Student: The target comes from human RNA-binding protein 12 (RBM12). Its sequence is: FCVYLKGLPFEAENKHVIDFFKKLDIVEDSIYIAYGPNGKATGEGFVEFRNEADYKAALCRHKQYMGNRFIQVHPITK

The starting binder is an antibody Fv: VH: QVQLVQSGAEVKKPGASVKVSCKASGYTFTSYYMNWVRQAPRQGLEWMGFIQPSEDETMYAQKFKDRVTMTRDTSTSTVYMELSSLRSEDTAVYYCARSGYDTGDYYFDYWGQGTLVTVSS VL: DIVMTQTPLSLSVTPGQPASISCRSSESLLYLDGETYFYWYLHKPGQPPQLLIYLGSNRASGVPDRFSGSGSGTDFTLKISRVEAEDVGVYYCMQSKQLPYTFGGGTKVEIK

Backbone model:
């Protein structure tokens, strides 16, 4: 039960992802924030949920705010 | 029909606080952010912040963050904006305005009628 | 913060003539979803602001077709093809791509 994150703030950290998905049963070890070759965040990330109900609730947080920017939450696509 | 009805005009002294209410009707209250926007005399529009009523979550513009508090009462579908430590430059018309939460439509489609707050010594 | 700069500060227009208002943002308002988070509002005397244009160029419900919005990225224009007496007020652009939401300084439109 994984979601793909886009539009993350450049300063985003695991704690911001945890807070964004608060009240959901997130697999904290699964949090991944992508970084480019210069060490800067690319705005992409992934995270896993422990059950289907929390995964569906996570998808409903699409376009909600993390800090001062709203982010995209998508189902995993290959 | 969507309506946002605000409390009446207020006159305050510097250093006091004001609490403006905005009662919503005609839509699912918890599906929308409630924003506060003000306009001082001869000035433009200024966004102050919003509240998400279902989660009681707030985001304040940095300028107001230390003086503004937004709250809600879901049983009456009412949002409150309290501004403390009032100064003369806080004299303005204060509007509530809704924006999409579930839809992510981050623009103001319906506005309250405005509440004049006058701060004078 | 994204700065929104409107020009002109005021217009005096003969009824029936066209009007054009410009707004420039300090950053692109195009978001990753392909939408442009840019808006026009009209603030008529004695009324709350009303939405005219949303997401760059879409006319809000009930807005006459003499109003049109255009532009891309950082440069936006509101056109009124024939100004009428009811169009008097202050026009504001706004962005909602990021917080804080910011408005332009306003353009006052009056009838000559």
């Amino acid at each position: 039960f994984c979601v793909y994150l886009k539009g993350l703030p450049f300063e985003a950290e695991n704690k911001h992802v945890i807070d964004f998905f608060k009240k959901l049963d997130i697999v904290e070890d699964s949090i991944y924030i992508a970084y480019g070759p210069n060490g800067k965040a690319t705005g992409e990330g992934f995270v896993e949920f422990r059950n289907e109900a929390d995964y569906k609730a996570a998808l409903c947080r699409h376009k909600q705010y993390m800090g001062n920017r709203f982010i995209q939450v998508h189902p995993i696509t290959k | 029909q969507v309506q946002l009805v605000q409390s009446g005009a207020e006159v305050k002294k510097p250093g006091a606080s004001v609490k403006v209410s905005c009662k919503a009707s005609g839509y699912t209250f918890t599906s929308y952010y409630m924003n506060w926007v003000r306009q001082a005399p001869r000035q433009g529009l200024e966004w102050m912040g919003f509240i998400q009523p279902s989660e009681d979550e707030t985001m304040y513009a940095q300028k107001f963050k230390d003086r503004v508090t937004m709250t809600r009462d879901t049983s009456t579908s009412t949002v409150y904006m309290e501004l403390s430590s009032l100064r003369s430059e806080d004299t303005a018309v204060y509007y509530c305005a809704r924006s999409g939460y579930d839809t992510g439509d981050y623009y103001f489609d319906y506005w309250g009628q405005g509440t004049l707050v006058t701060v004078s010594s | 913060d994204i700065v929104m700069t409107q020009t002109p500060l005021s217009l005096s227009v003969t009824p029936g003539q066209p009007a054009s208002i410009s707004c420039r943002s300090s950053e692109s308002l195009l978001y990753l979803d392909g939408e442009t988070y840019f808006y026009w509002y009209l603030h008529k005397p004695g009324q709350p602001p009303q939405l005219l244009i949303y997401l760059g160029s879409n006319r809000a419900s009930g807005v006459p077709d003499r109003f049109s919005g255009s532009g891309s990225g950082t440069d936006f224009t509101l056109k009124i093809s024939r100004v009428e007496a009811e169009d008097v007020g202050v026009y504001y652009c706004m962005q909602s791509k990021q917080l804080p939401y910011t408005f332009g300084g306003g353009t006052k439109v009056e009838i000559k």

Which site does it cover?

Tutor: Mainly the target's strands and loop from Lys63 to Gln72, along with Lys6 and Gly7. Binder residues are marked heavy or light, and numbering runs sequentially along each chain. All structures and binding effects here are computed, not measured.

Student: Is heavy tyrosine 106 to tryptophan harmful or helpful?

Tutor: Neither, the predictions suggest, so the starting design remains the incumbent, our best so far. Both rings hydrogen-bond to the target's Lys63 backbone and lie against its Tyr65 and Phe70, which may explain the tie despite some shifts nearby.

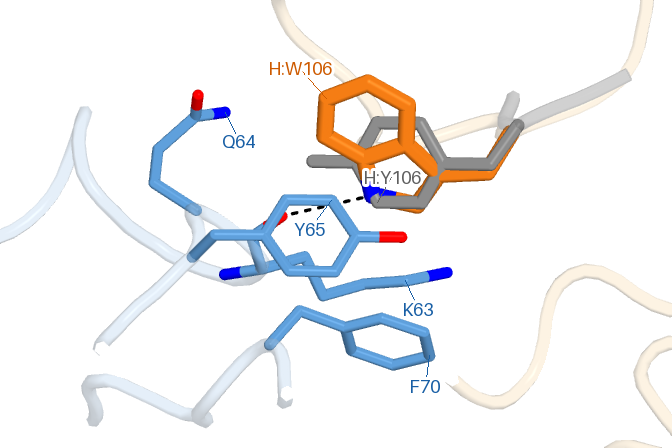
Heavy tyrosine 106 to tryptophan, with the old side chain gray, the new one orange, and target Lys63, Gln64, Tyr65 and Phe70 blue. Only one of the repeated predictions is pictured each time, with dashes for its possible hydrogen bonds; the text counts only contacts that most of the models share.

Student: Does binding survive light glutamine 98 to methionine intact?

Tutor: No, it is predicted to weaken. Glutamine hydrogen-bonds to target Arg69, a role methionine would fill poorly. That explanation is tentative, because the mutant cannot be placed reliably.

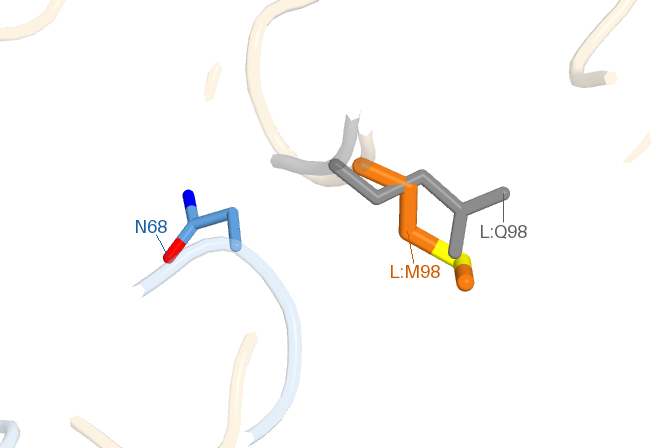
Light glutamine 98 to methionine near target Asn68, with the old binder overlaid on the new pose.

Student: Does light glutamine 98 to glutamate favour binding or disfavour it?

Tutor: Favours it, by prediction, and this mutant becomes the incumbent. The hydrogen bond to target Arg69 becomes a salt bridge. Pairing opposite charges seems to outweigh the loss of a hydrogen bond from the light Leu99 backbone to target Asn68.

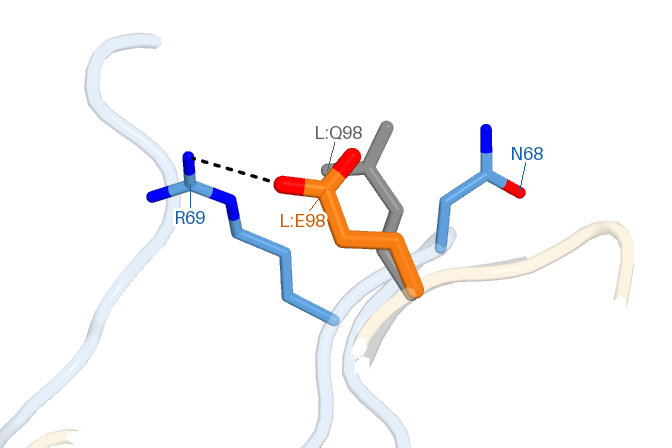
Light glutamine 98 to glutamate, with target Asn68 and Arg69.

Student: Is heavy glutamate 55 to glutamine, together with light leucine 32 to glutamine, harmful or helpful?

Tutor: Harmful, as modelled. Heavy Glu55 forms a salt bridge with target Lys23, while its neutral replacement finds no lasting partner. Light Leu32 only grazes target Gly7 and Gln72, whereas glutamine hydrogen-bonds to that glycine's backbone. The lost charge pair may dominate, but the two effects are not separated.

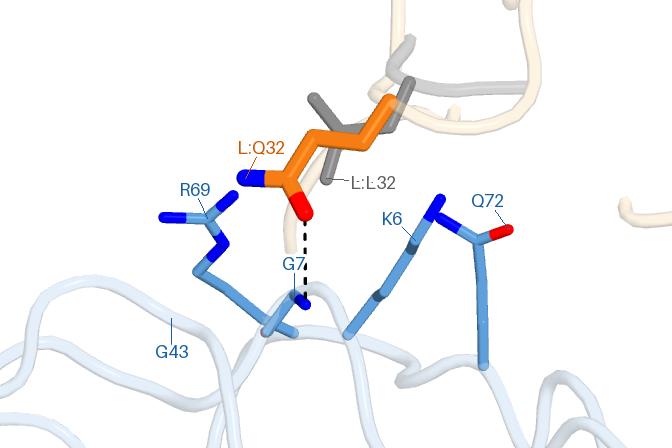
Light leucine 32 to glutamine, with target Lys6, Gly7 and Gln72.

Student: Does binding survive light leucine 99 to glycine intact?

Tutor: No, predicted binding weakens sharply. Leucine rests against target Tyr65 and Asn68, and shares a backbone hydrogen bond with the latter. The mutant's pose is uncertain, but glycine presumably removes that packing and loosens the loop.

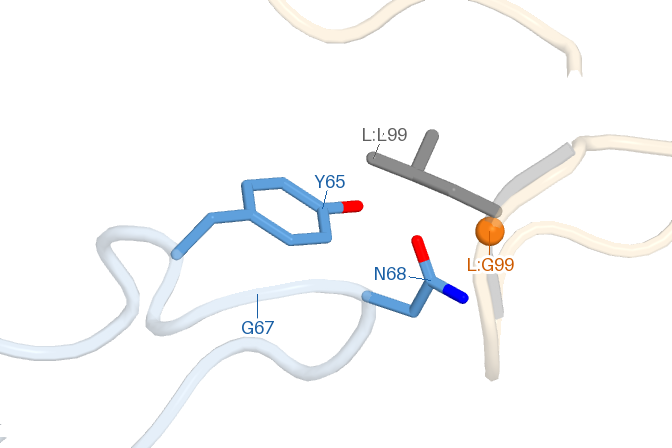
Light leucine 99 to glycine, with target Tyr65, Gly67 and Asn68.

Student: Does heavy glycine 104 to serine favour binding or disfavour it?

Tutor: Strongly disfavours it, the predictions say. Glycine's backbone hydrogen-bonds to target Lys63, and serine yields no dependable pose. Perhaps the loop needs a backbone shape that glycine adopts most easily.

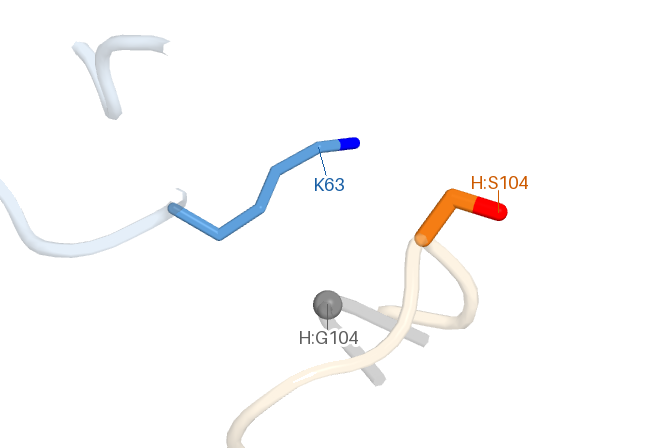
Heavy glycine 104 to serine near target Lys63, with the old binder overlaid on the new pose.

Student: Is heavy glycine 104 to tryptophan harmful or helpful?

Tutor: Harmful, in the predictions. Tryptophan lies against target His62 and Lys63 and hydrogen-bonds to the histidine's backbone. However, glycine's bond to target Lys63 goes, as do the salt bridge from heavy Glu57 to target Lys22 and some packing by heavy Tyr33 and Tyr106. A side chain here may disturb the loop, with tryptophan's new contacts partly compensating.

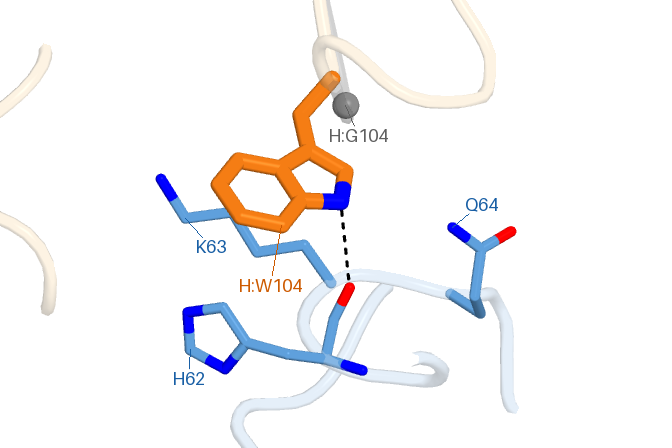
Heavy glycine 104 to tryptophan, with target His62, Lys63 and Gln64.

Student: Does binding survive heavy phenylalanine 50 to methionine plus light leucine 32 to threonine intact?

Tutor: Yes, and it is predicted to improve, so both join the incumbent. Methionine keeps phenylalanine's contact with target Tyr65, which heavy Met59 now also meets. Where leucine made only glancing contact, light Thr32 hydrogen-bonds to target Gln72 and, through its backbone, to target Lys6. Either substitution could supply the gain, which comes despite light Lys97 now sitting near the similarly charged target Arg69.

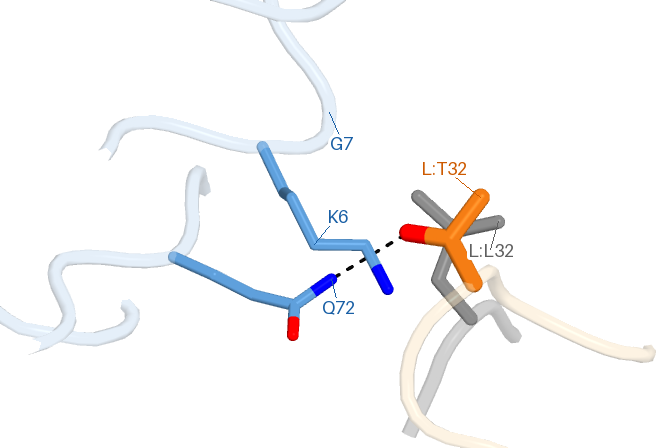
Light leucine 32 to threonine, with target Lys6, Gly7 and Gln72.

Student: Does heavy tyrosine 101 to glutamate favour binding or disfavour it?

Tutor: Disfavours it greatly, as computed. Tyrosine lies against target Gln64 and hydrogen-bonds to it through its backbone, while glutamate holds no stable contact. Light Thr32 also loses its bond to target Lys6. Heavy Thr103 picks up target Gln64, but seemingly cannot replace the ring.

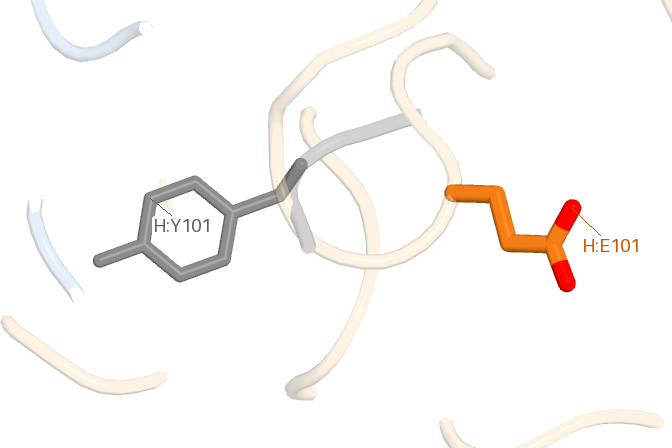
Heavy tyrosine 101 to glutamate, with the old binder overlaid on the new pose and no target residue near enough to draw.

Student: Is light aspartate 33 to valine harmful or helpful?

Tutor: Very harmful, by prediction. Aspartate merely brushes target Lys63 and Gln72, and the mutant has no trustworthy pose, so contacts do not explain the drop. A negative charge near that lysine may matter.

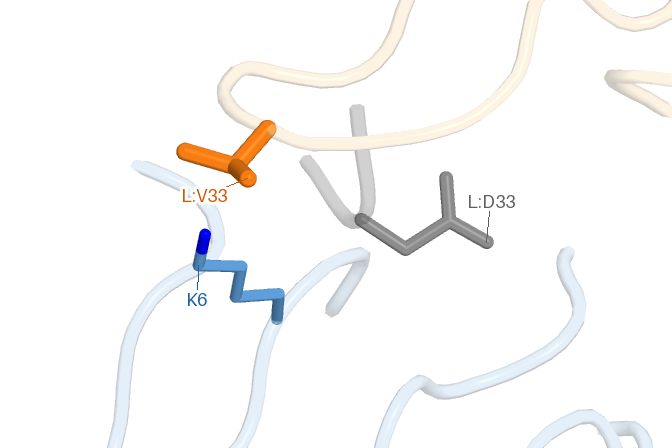
Light aspartate 33 to valine near target Lys6, with the old binder overlaid on the new pose.

Student: Does binding survive light lysine 97 to isoleucine intact?

Tutor: Yes, and modelled binding improves, making this the incumbent. Lysine puts a positive charge beside target Arg69, whereas neutral isoleucine just skims target Asn68, Arg69 and Phe70. The benefit probably comes from relieving repulsion.

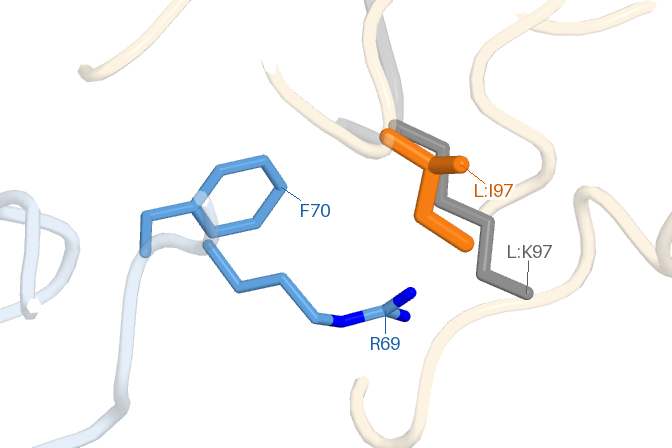
Light lysine 97 to isoleucine, with target Arg69 and Phe70.

Student: Does light threonine 32 to tryptophan, with light leucine 99 to methionine, favour binding or disfavour it?

Tutor: Disfavours it heavily, in the predictions. Tryptophan trades threonine's hydrogen bonds for packing against target Lys6, Gly7, Thr42 and Gly43. Methionine keeps leucine's contacts with target Tyr65 and Asn68. That casts suspicion on tryptophan, though neither substitution is assessed alone.

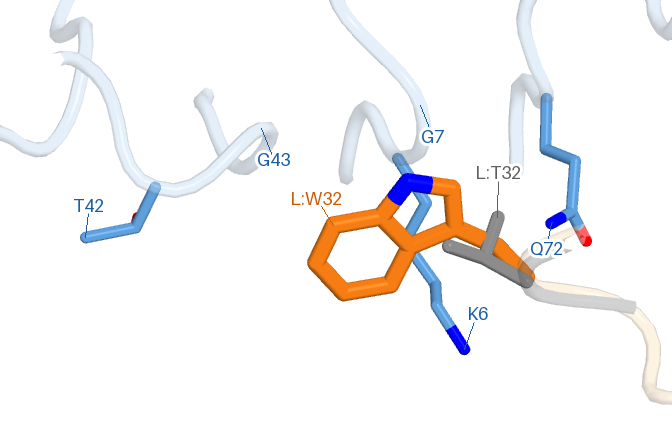
Light threonine 32 to tryptophan, with target Lys6, Gly7, Thr42, Gly43 and Gln72.

Student: Is light tyrosine 37 to arginine harmful or helpful?

Tutor: Severely harmful, as modelled. Contact with target Phe70 persists, but a hydrogen bond to target Lys63 gives way to a positive charge beside it. Backbone bonds from heavy Gly104 and light Thr32 also vanish. Repulsion plausibly unsettles the region, despite a new salt bridge from light Asp33 to the same lysine.

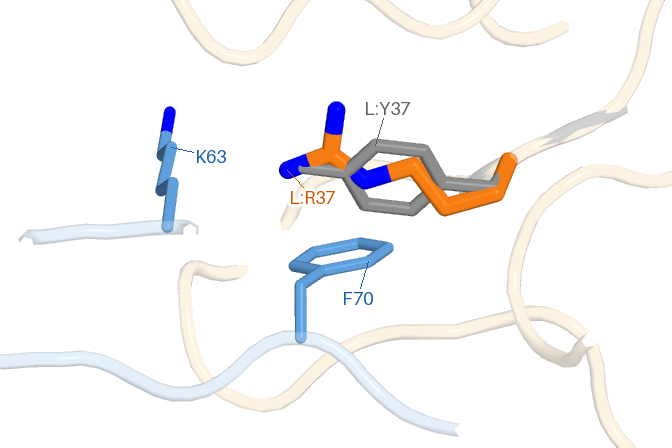
Light tyrosine 37 to arginine, with target Lys63 and Phe70.

Student: Does binding survive light threonine 32 to glutamine intact?

Tutor: No, it is expected to weaken. Threonine's hydrogen bonds to target Lys6 and Gln72 give way to faint contacts. Glutamine is also polar, but may be too long to make the same bonds.

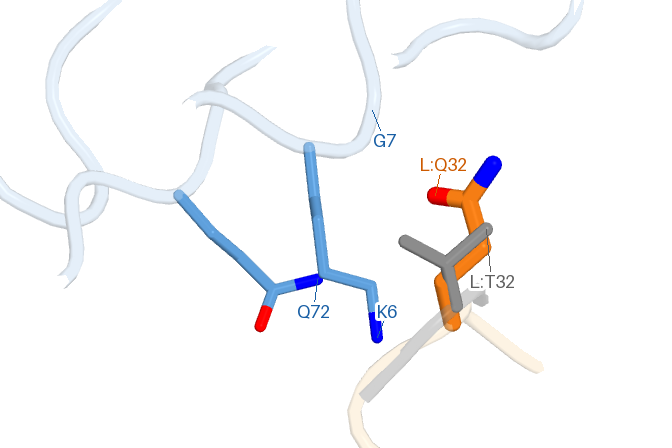
Light threonine 32 to glutamine, with target Lys6, Gly7 and Gln72.

Student: Which design is best overall?

Tutor: The incumbent, carrying heavy phenylalanine 50 to methionine, light leucine 32 to threonine, light lysine 97 to isoleucine and light glutamine 98 to glutamate. It is predicted to bind far better than the start, with a confidently modelled interface.

Its sequence is: VH: QVQLVQSGAEVKKPGASVKVSCKASGYTFTSYYMNWVRQAPRQGLEWMGMIQPSEDETMYAQKFKDRVTMTRDTSTSTVYMELSSLRSEDTAVYYCARSGYDTGDYYFDYWGQGTLVTVSS VL: DIVMTQTPLSLSVTPGQPASISCRSSESLLYTDGETYFYWYLHKPGQPPQLLIYLGSNRASGVPDRFSGSGSGTDFTLKISRVEAEDVGVYYCMQSIELPYTFGGGTKVEIK

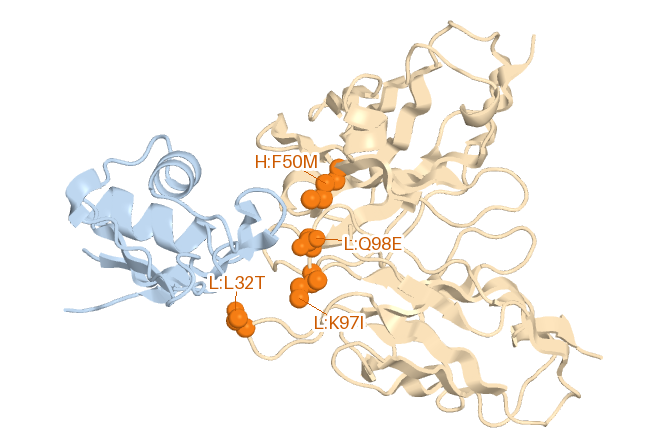
The whole final complex, with the target pale blue, the binder pale orange and side chains that differ from the start as orange spheres.

Student: What does this target want from a binder?

Tutor: The predictions favour aromatic and hydrophobic side chains around target Tyr65 and Phe70. Heavy Met50, Met59 and Tyr106 and light Tyr31, Tyr37 and Leu99 supply that packing, and tryptophan serves about equally at heavy 106. Light Tyr101 hydrogen-bonds to target Tyr65, while heavy Tyr101 covers target Gln64.

Near target Arg69, they favour an acid at light 98 and a neutral residue at light 97. Near target Lys63, they favour keeping heavy Gly104, light Asp33 and light Tyr37. Small, polar threonine at light 32 appears to suit target Lys6 and Gln72.

They disfavour positive charges beside target Lys63 or Arg69, serine or tryptophan at heavy 104, and giving up the packing of light Leu99 or heavy Tyr101.